# Reading the interface of a minibinder and a YugN-like protein

The target, a YugN-like family protein from Bacillaceae: MVFKDSGLAGTQKTFAELEKVMKKLGFTRWTWDYDHATYDMRFDDLDNKQTYYLRVRANCIQGRLESPRAVLKLEDPIMGRHILHHGMDYDAEIPQKFVQTAEQVIGTLKEQLEVA

The starting binder, a helical miniprotein of 74 residues: SVREYLREYLGNEEDYKEVLKIFRENIEKGYAEVVKKVKKYLLKNAGMTKAQVDSDEFEDLLRELYEEIEEELQ

The predicted pose of the binder on its target:
């Protein structure tokens, strides 16, 4: 699932600014290298024993990670079901309660990045 | 097991051994450092593309291997 109308795609922030906001909102920097970082928020469906992630990818367009002044450009958020040993299923149906929460988190993220 | 899946995924015994060596040498520095070094090795030496090393399947595989190794150290 892609949140195409998020307003986040193309947002540019320094690594220092992005890390501060993401950590404050409860995202974990899942992986990174010199060229990108992936930020994840975990959603557990305990009744069905399924795990979903809201994922925000950030691509370095100036400098390189982990420089605080490296400039990162965001992609639209995505959400998928975690598949053990196989990554993420972005075509899996996401429970509506998690979609609604993800939309609230995305709105807050957008606001926090505008004042960062 | 996660190790068996990694071996099949890489399709090369020497690359598999080197990835495990990188984990052993860097595990105490944290997950992000291990992944950084694993991707650097595979891009330079294993014919993998950036899209392959950055794929969700491969990143999840490395995350799961990291968690398994950390659990073994407890």
């Amino acid at each position: 699932m892609v949140f195409k109308d998020s307003g986040l795609a193309g947002t540019q922030k320094t690594f220092a600014e992005l890390e501060k906001v993401m950590k404050k909102l409860g995202f974990t920097r899942w992986t990174w290298d010199y060229d990108h970082a992936t930020y994840d928020m975990r959603f557990d469906d305990l009744d069905n024993k399924q795990t979903y992630y809201l994922r925000v990818r950030a691509n370095c367009i100036q400098g390189r990670l982990e420089s605080p002044r490296a400039v990162l450009k965001l992609e639209d958020p995505i959400m998928g079901r975690h598949i053990l040993h196989h990554g993420m299923d972005y075509d899996a149906e996401i429970p509506q309660k998690f979609v609604q929460t993800a939309e609230q988190v995305i709105g807050t993220l957008k606001e926090q990045l505008e004042v960062a | 097991s996660v190790r068996e899946y990694l071996r099949e995924y890489l399709g090369n015994e020497e690359d598999y051994k080197e990835v495990l060596k990188i984990f052993r040498e860097n595990i105490e520095k944290g997950y992000a450092e291990v992944v950084k070094k694993v991707k650097k090795y595979l891009l330079k030496n294993a014919g993998m593309t950036k899209a392959q090393v950055d794929s969700d399947e491969f990143e999840d595989l490395l995350r799961e291997l990291y968690e398994e190794i950390e659990e073994e150290l407890q």

The site spans strands and loops of the target. It offers aromatic rings (W30, Y34, Y90), histidines (H36, H85, H86) and charged groups (D33, R55, R57). The starting binder meets it mainly through helix 5, with help from helices 1, 3 and 4. Every structure and binding outcome here is computed rather than measured.

Each mutant is made from the working design, the best binder so far, and all mutations are in the binder.

## 1. E to D at position 28, E to Y at position 57

Binder E28, in helix 2, has no steady target contact, while E57, in helix 5, rests against target H86. Can we order this mutant without worrying about losing binding?

Prediction: No, binding likely drops. No reliable bound arrangement emerges, so contacts cannot tell us which mutation is responsible.

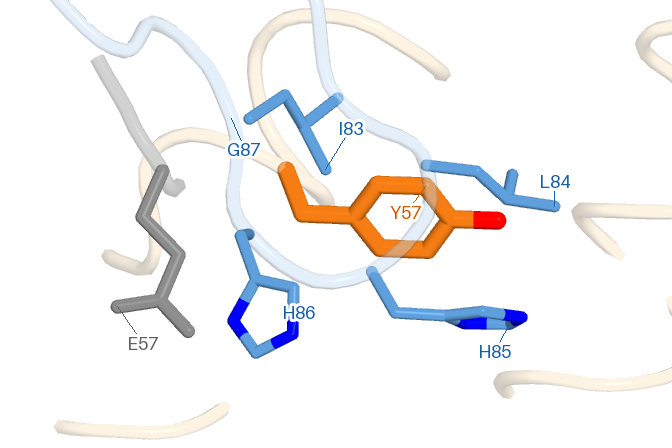
E to Y at position 57, with the old side chain gray, the new one orange, and target residues, including H85 and H86, blue. Here and below, any dashes link polar atoms that lie close in one sampled model; only those that persist from model to model count as bonds in the text.

## 2. R to V at position 63, E to Q at position 64

In helix 5, binder R63 lies against target W30, and binder E64 touches and hydrogen-bonds to target H85. Suppose both mutations are present. Does the binder become poorer?

Prediction: Yes, we expect a poorer one. The mutant cannot be placed confidently on the target, and either mutation could be the cause.

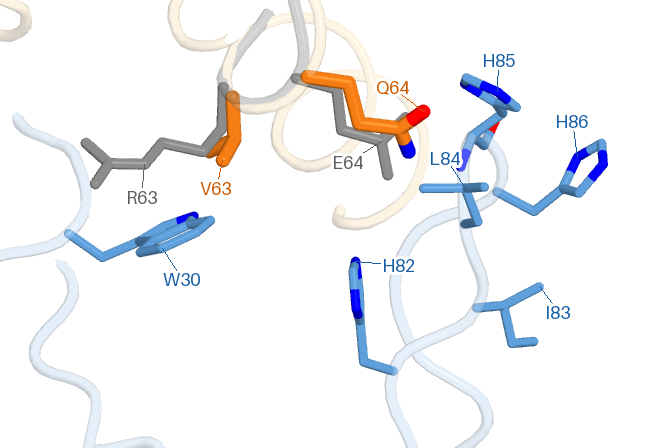
R to V at position 63 and E to Q at position 64, overlaid on the earlier pose near target W30, H82 and H85.

## 3. R to T at position 63

Now only binder R63, the neighbour of target W30, changes. Does threonine enhance binding?

Prediction: No, modelled binding is diminished, and the binder's placement is uncertain. A short, branched side chain may fail to reach the tryptophan, and it also suits a helix less well.

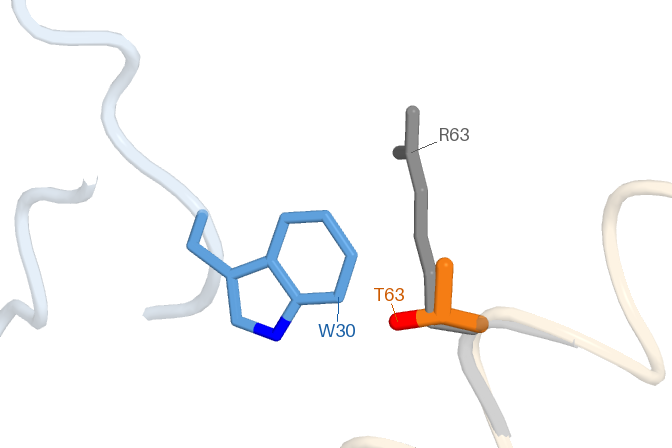
R to T at position 63, overlaid on the earlier pose beside target W30.

## 4. K to H at position 36, E to Y at position 57

Binder K36, in helix 3, leans on target Y34, and binder E57 on target H86. Would you expect these mutations to help the binder engage?

Prediction: Yes, they should help greatly. Binder H36 keeps the contact with target Y34, while binder Y57 lies against target H85 and H86 and hydrogen-bonds to the H85 backbone.

Rings meeting rings may give a better fit at both patches. Yet the same tyrosine appears in the unsuccessful mutant 1, so context matters and neither mutation earns the credit alone. Both enter the working design.

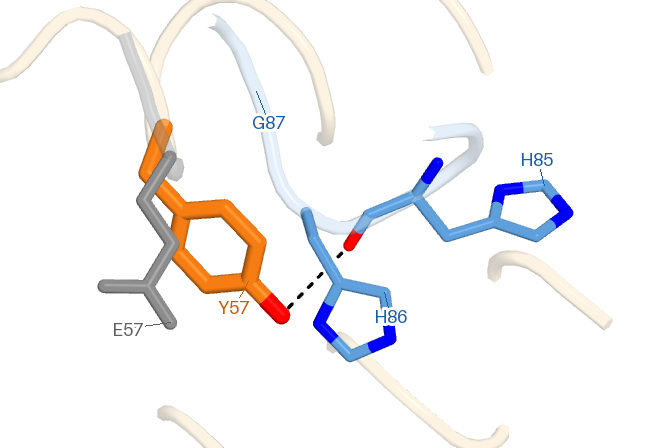
E to Y at position 57, with target H85, H86 and G87.

## 5. E to Y at position 64

In the working design, binder E64 hydrogen-bonds to target H85. What do you predict tyrosine does to complex formation?

Prediction: Complex formation should be favoured. Binder Y64 settles against target W30 and hydrogen-bonds to target H82, although binder Y57 loses its bond to the target H85 backbone. A ring tipped with a hydroxyl probably suits this mix of aromatic and polar surface. The mutation is carried forward.

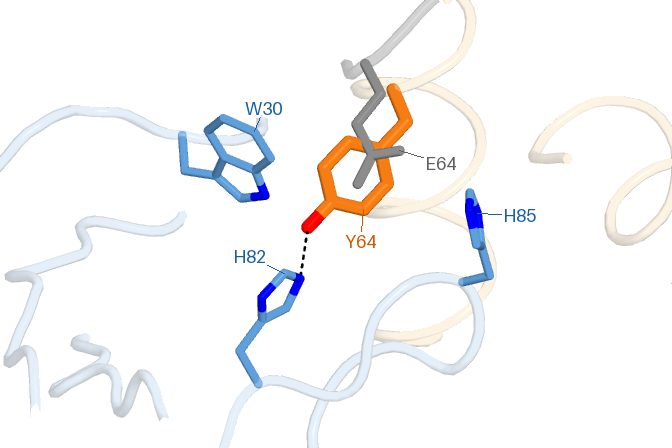
E to Y at position 64, with target W30, H82 and H85.

## 6. K to L at position 39

Binder K39, in helix 3, forms a salt bridge with target D33. Can we order the leucine version without risking binding?

Prediction: No, binding likely falls. Binder L39 touches target W32 and D33, and the pose shifts. Helix 3 gains contacts along target W30 to W32, while binder A32 leaves target Y34 and binder Y5 loses its hydrogen bond to target H86. The salt bridge may help hold the binder in register.

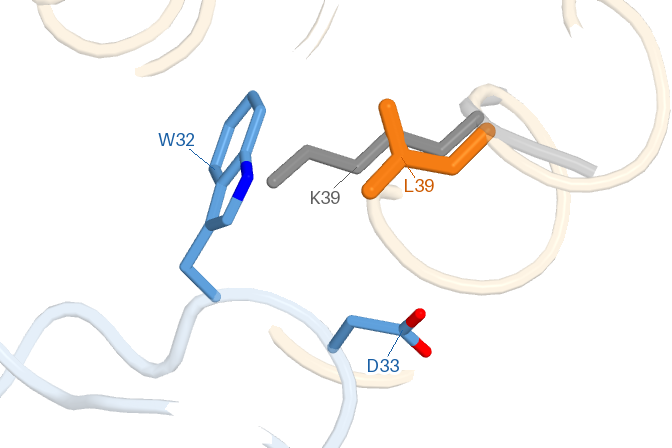
K to L at position 39 near target W32 and D33, with the old binder laid onto the new pose.

## 7. R to F at position 63

Binder R63 now touches target W30 and T31 and hydrogen-bonds to the W30 backbone. Suppose phenylalanine takes its place. Is this a poorer binder?

Prediction: Yes, it is expected to be far poorer, with no dependable pose. Phenylalanine could in principle stack with tryptophan, but its side chain cannot donate a hydrogen bond, which may be what this position needs.

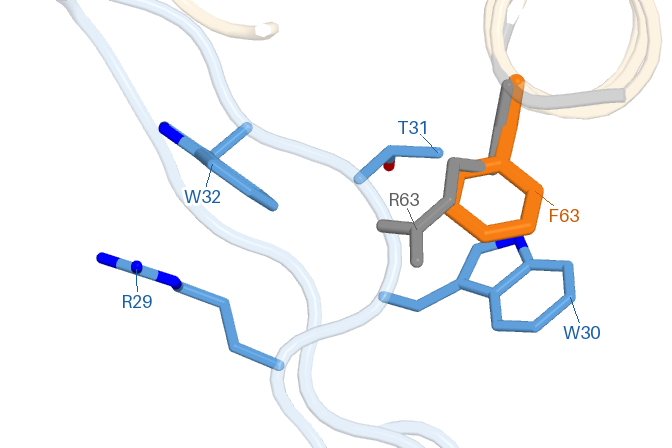
R to F at position 63, with target R29, W30, T31 and W32.

## 8. D to E at position 60

Binder D60, in helix 5, hydrogen-bonds to target W30 and forms a salt bridge with target R55. Is binding enhanced by an acid one carbon longer?

Prediction: Yes, computed binding is enhanced. Binder E60 trades those interactions for packing against target W30 and H82 and a hydrogen bond to H82. Binder E59 gains a hydrogen bond to target T31, and binder R63 to the target R29 backbone, while binder Y5 lets go of target H86.

The extra reach may let helix 5 seat better, outweighing the lost salt bridge. E60 joins the working design.

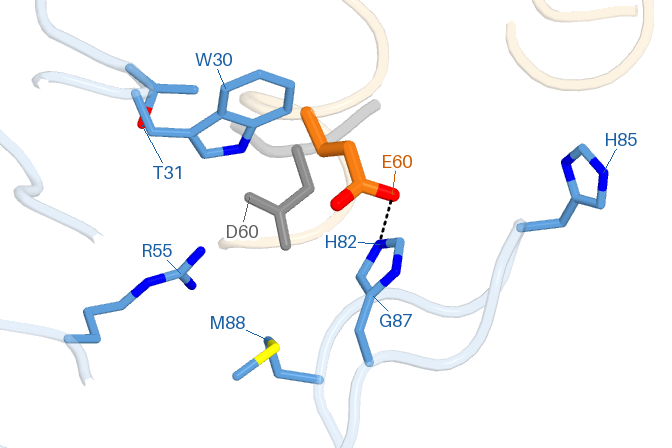
D to E at position 60, with target residues including W30, R55 and H82.

## 9. Y to S at position 5

Binder Y5, in helix 1, rests on target H85. Would you expect serine to help engagement?

Prediction: No, modelled engagement seems unaffected. Binder S5 only grazes target H85, which suggests that the ring is dispensable, perhaps because binder Y57 also covers that histidine. The working design keeps Y5.

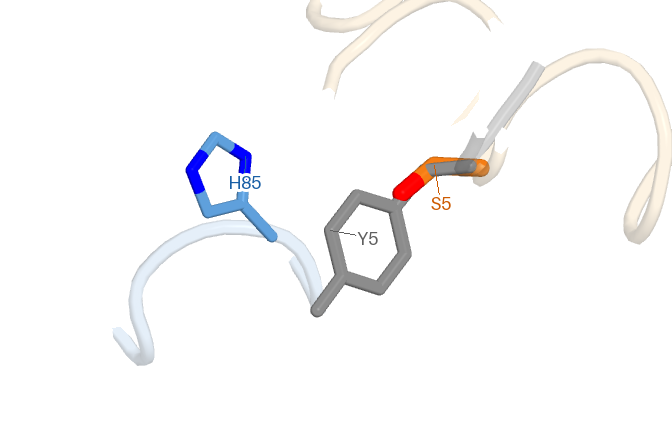
Y to S at position 5, beside target H85.

## 10. E to M at position 59

Binder E59, in helix 5, touches and hydrogen-bonds to target T31 and H36, close to the like charge of target D33. How does methionine affect complex formation?

Prediction: Complex formation should be strongly disfavoured. Binder M59 contacts target T31 and W32 without those hydrogen bonds, and binder D54 loses touch with target H36. The polar bonds seem worth more than any relief from charge repulsion.

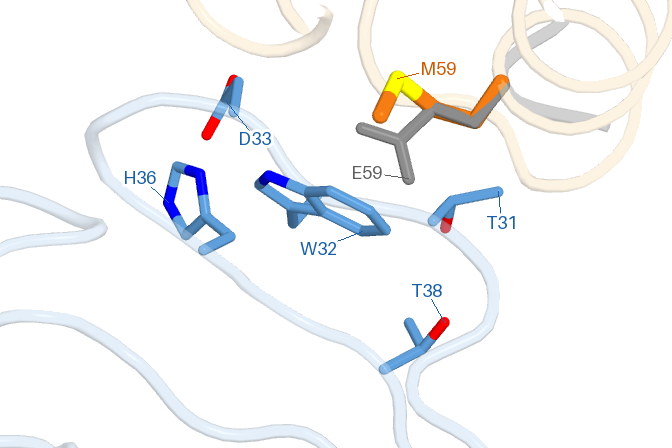
E to M at position 59, with target residues including T31, W32, D33 and H36.

## 11. D to Y at position 54

Binder D54, in helix 4, sits against target H36, also near the negative target D33. Can we order tyrosine here and count on keeping binding?

Prediction: No, binding likely drops sharply. Binder Y54 still touches target H36, but binder E59 no longer nestles against that histidine, and binder R63 loses its bond to the target R29 backbone. The bulky ring may unsettle the neighbouring helix.

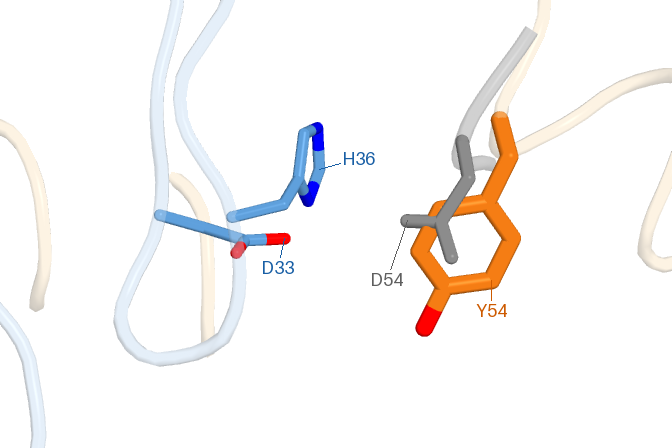
D to Y at position 54, with target D33 and H36.

## 12. Y to T at position 64

Binder Y64 currently lies against target W30. Suppose threonine stands here instead. Does the binder become poorer?

Prediction: Yes, we expect a much poorer one. Binder T64 hardly reaches target W30, and binder R63 loses its bond to the target R29 backbone. New contacts from binder R63 to target W32 and binder E67 to target W30 apparently cannot replace the broad ring.

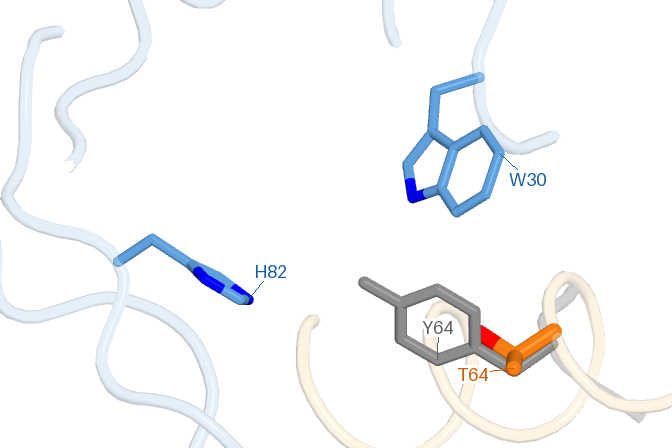
Y to T at position 64, with target W30 and H82.

## 13. Y to G at position 5, Y to L at position 64

Binder Y5 touches target H85, and binder Y64 touches target W30. Is binding enhanced when both are replaced?

Prediction: No, modelled binding is greatly diminished. Binder G5 makes no lasting contact, and although binder L64 still meets target W30, binder R63 again loses its bond to target R29. Since serine is tolerated at position 5, leucine is a natural suspect, but glycine could also destabilise helix 1.

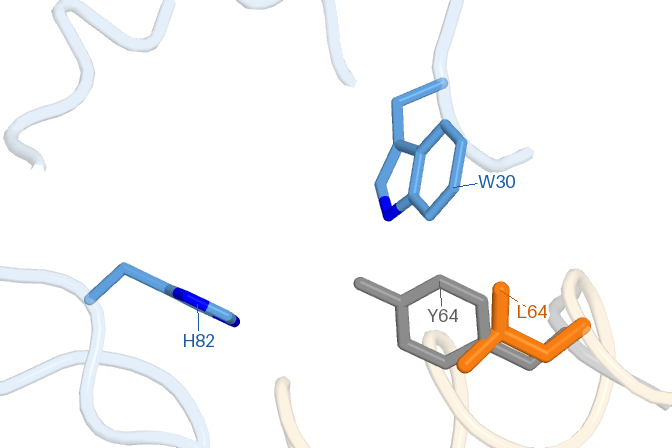
Y to L at position 64, with target W30 and H82.

## 14. H to V at position 36

The binder's H36 rests against target Y34. Would you expect valine to help the binder engage?

Prediction: No, it should hinder engagement severely. No trustworthy pose remains to inspect. Valine may be too short to meet the tyrosine as histidine does, or its branching may strain helix 3.

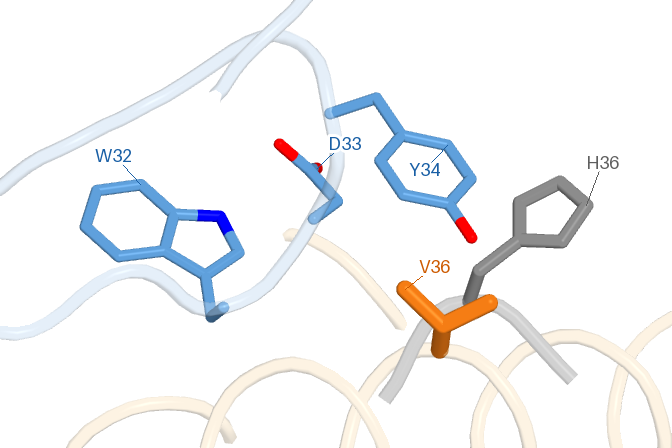
H to V at binder position 36, with target W32, D33 and Y34.

## 15. A to D at position 32, E to R at position 33

In helix 3, binder A32 touches target Y34, and binder E33 hydrogen-bonds to it. What do you predict for complex formation with both mutated?

Prediction: Complex formation should be heavily disfavoured, and the binder finds no convincing placement. Aspartate may force a charge against the ring, or arginine may disrupt the hydrogen bond. We cannot separate the two effects.

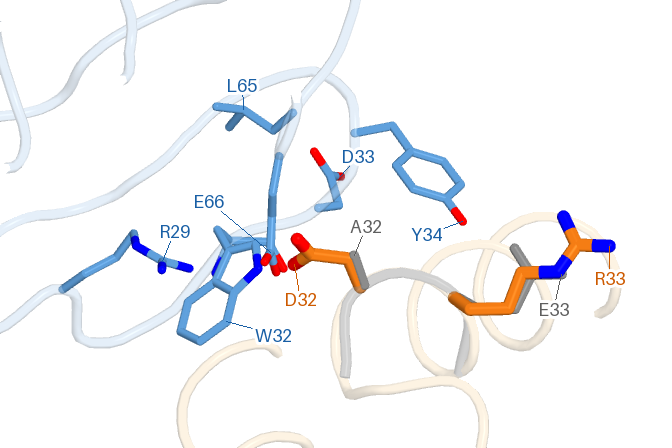
A to D at position 32 and E to R at position 33, overlaid on the earlier pose near target D33, Y34 and E66.

## 16. E to A at position 33, E to D at position 60

Binder E33 hydrogen-bonds to target Y34, while binder E60 touches target W30 and bonds to target H82. Can we order this pair without fear of losing binding?

Prediction: No, binding likely falls steeply. Binder A33 only brushes target Y34, and binder D60 returns to its earlier partners, target W30 and R55. Mutant 8 suggests that the shorter acid explains part of the loss, and the missing bond to target Y34 may add to it.

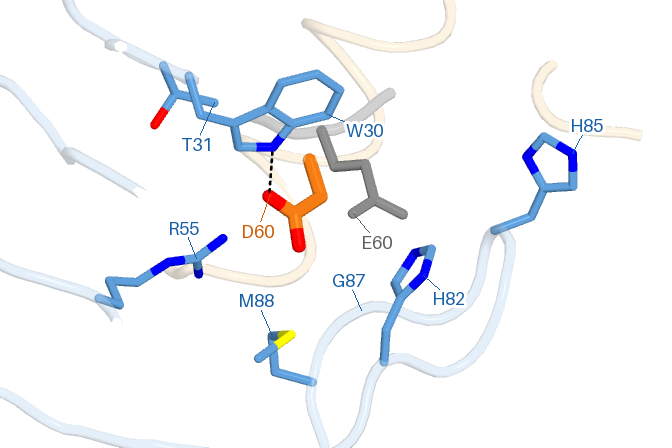
E to D at position 60, with target residues including W30, R55 and H82.

## 17. H to F at position 36, R to Y at position 63

Binder H36 meets target Y34. Binder R63 lies along target W30 and hydrogen-bonds to the backbone of target R29 and W30. Suppose both mutations are present. Is the binder poorer?

Prediction: Yes, it is expected to be far poorer. Binder F36 and Y63 still touch target Y34 and W30 respectively, but the backbone bonds vanish, and binder E59 loses its packing against target H36. A need for arginine fits every replacement tried at position 63, though F36 may contribute.

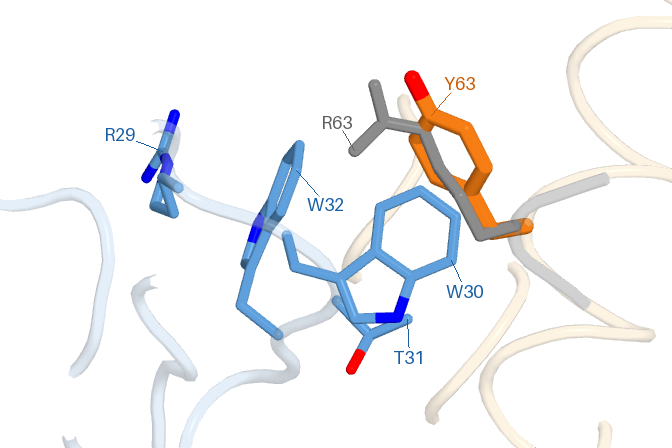
R to Y at position 63, with target R29, W30, T31 and W32.

## What does this target want from a binder?

The best design overall is mutant 8: SVREYLREYLGNEEDYKEVLKIFRENIEKGYAEVVHKVKKYLLKNAGMTKAQVDSDYFEELLRYLYEEIEEELQ

It carries K to H at position 36, E to Y at position 57, D to E at position 60 and E to Y at position 64. Its interface is confidently modelled, and its predicted binding is far better than that of the starting design.

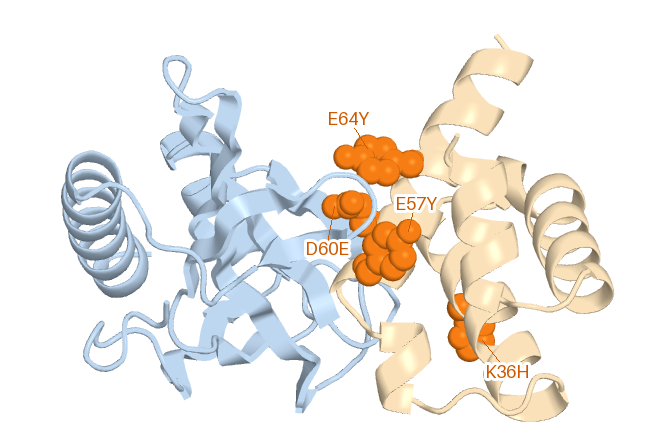
The whole final complex, with the target pale blue, the binder pale orange, and side chains that differ from the start as orange spheres.

Around target W30 and H82, the predictions favour long or broad side chains on binder helix 5: glutamate at 60 to reach the histidine, arginine at 63 to bond to the target backbone, and tyrosine at 64 to cover the tryptophan. They also favour glutamate at binder position 59, which bonds to target T31 and H36. Binder D56 pairs with target R55 and R57 in both the starting and final designs, though no mutant tests it.

On helix 3, the favoured binder surrounds target Y34 with a small A32, a hydrogen-bonding E33 and the ring of H36, although the first two are only tested in double mutants. Binder K39 supplies a positive charge for target D33. At target H85 and H86, binder Y57 provides a ring and a hydrogen bond, with a gain seen only alongside binder H36, while binder position 5 tolerates serine.

The predictions argue against replacing binder R63, shrinking the rings at positions 36 and 64, or putting a bulky ring at 54. They also discourage trading the charged side chains at 39 and 59 for hydrophobic ones, since on this surface new packing does not appear to repay the loss of those polar contacts.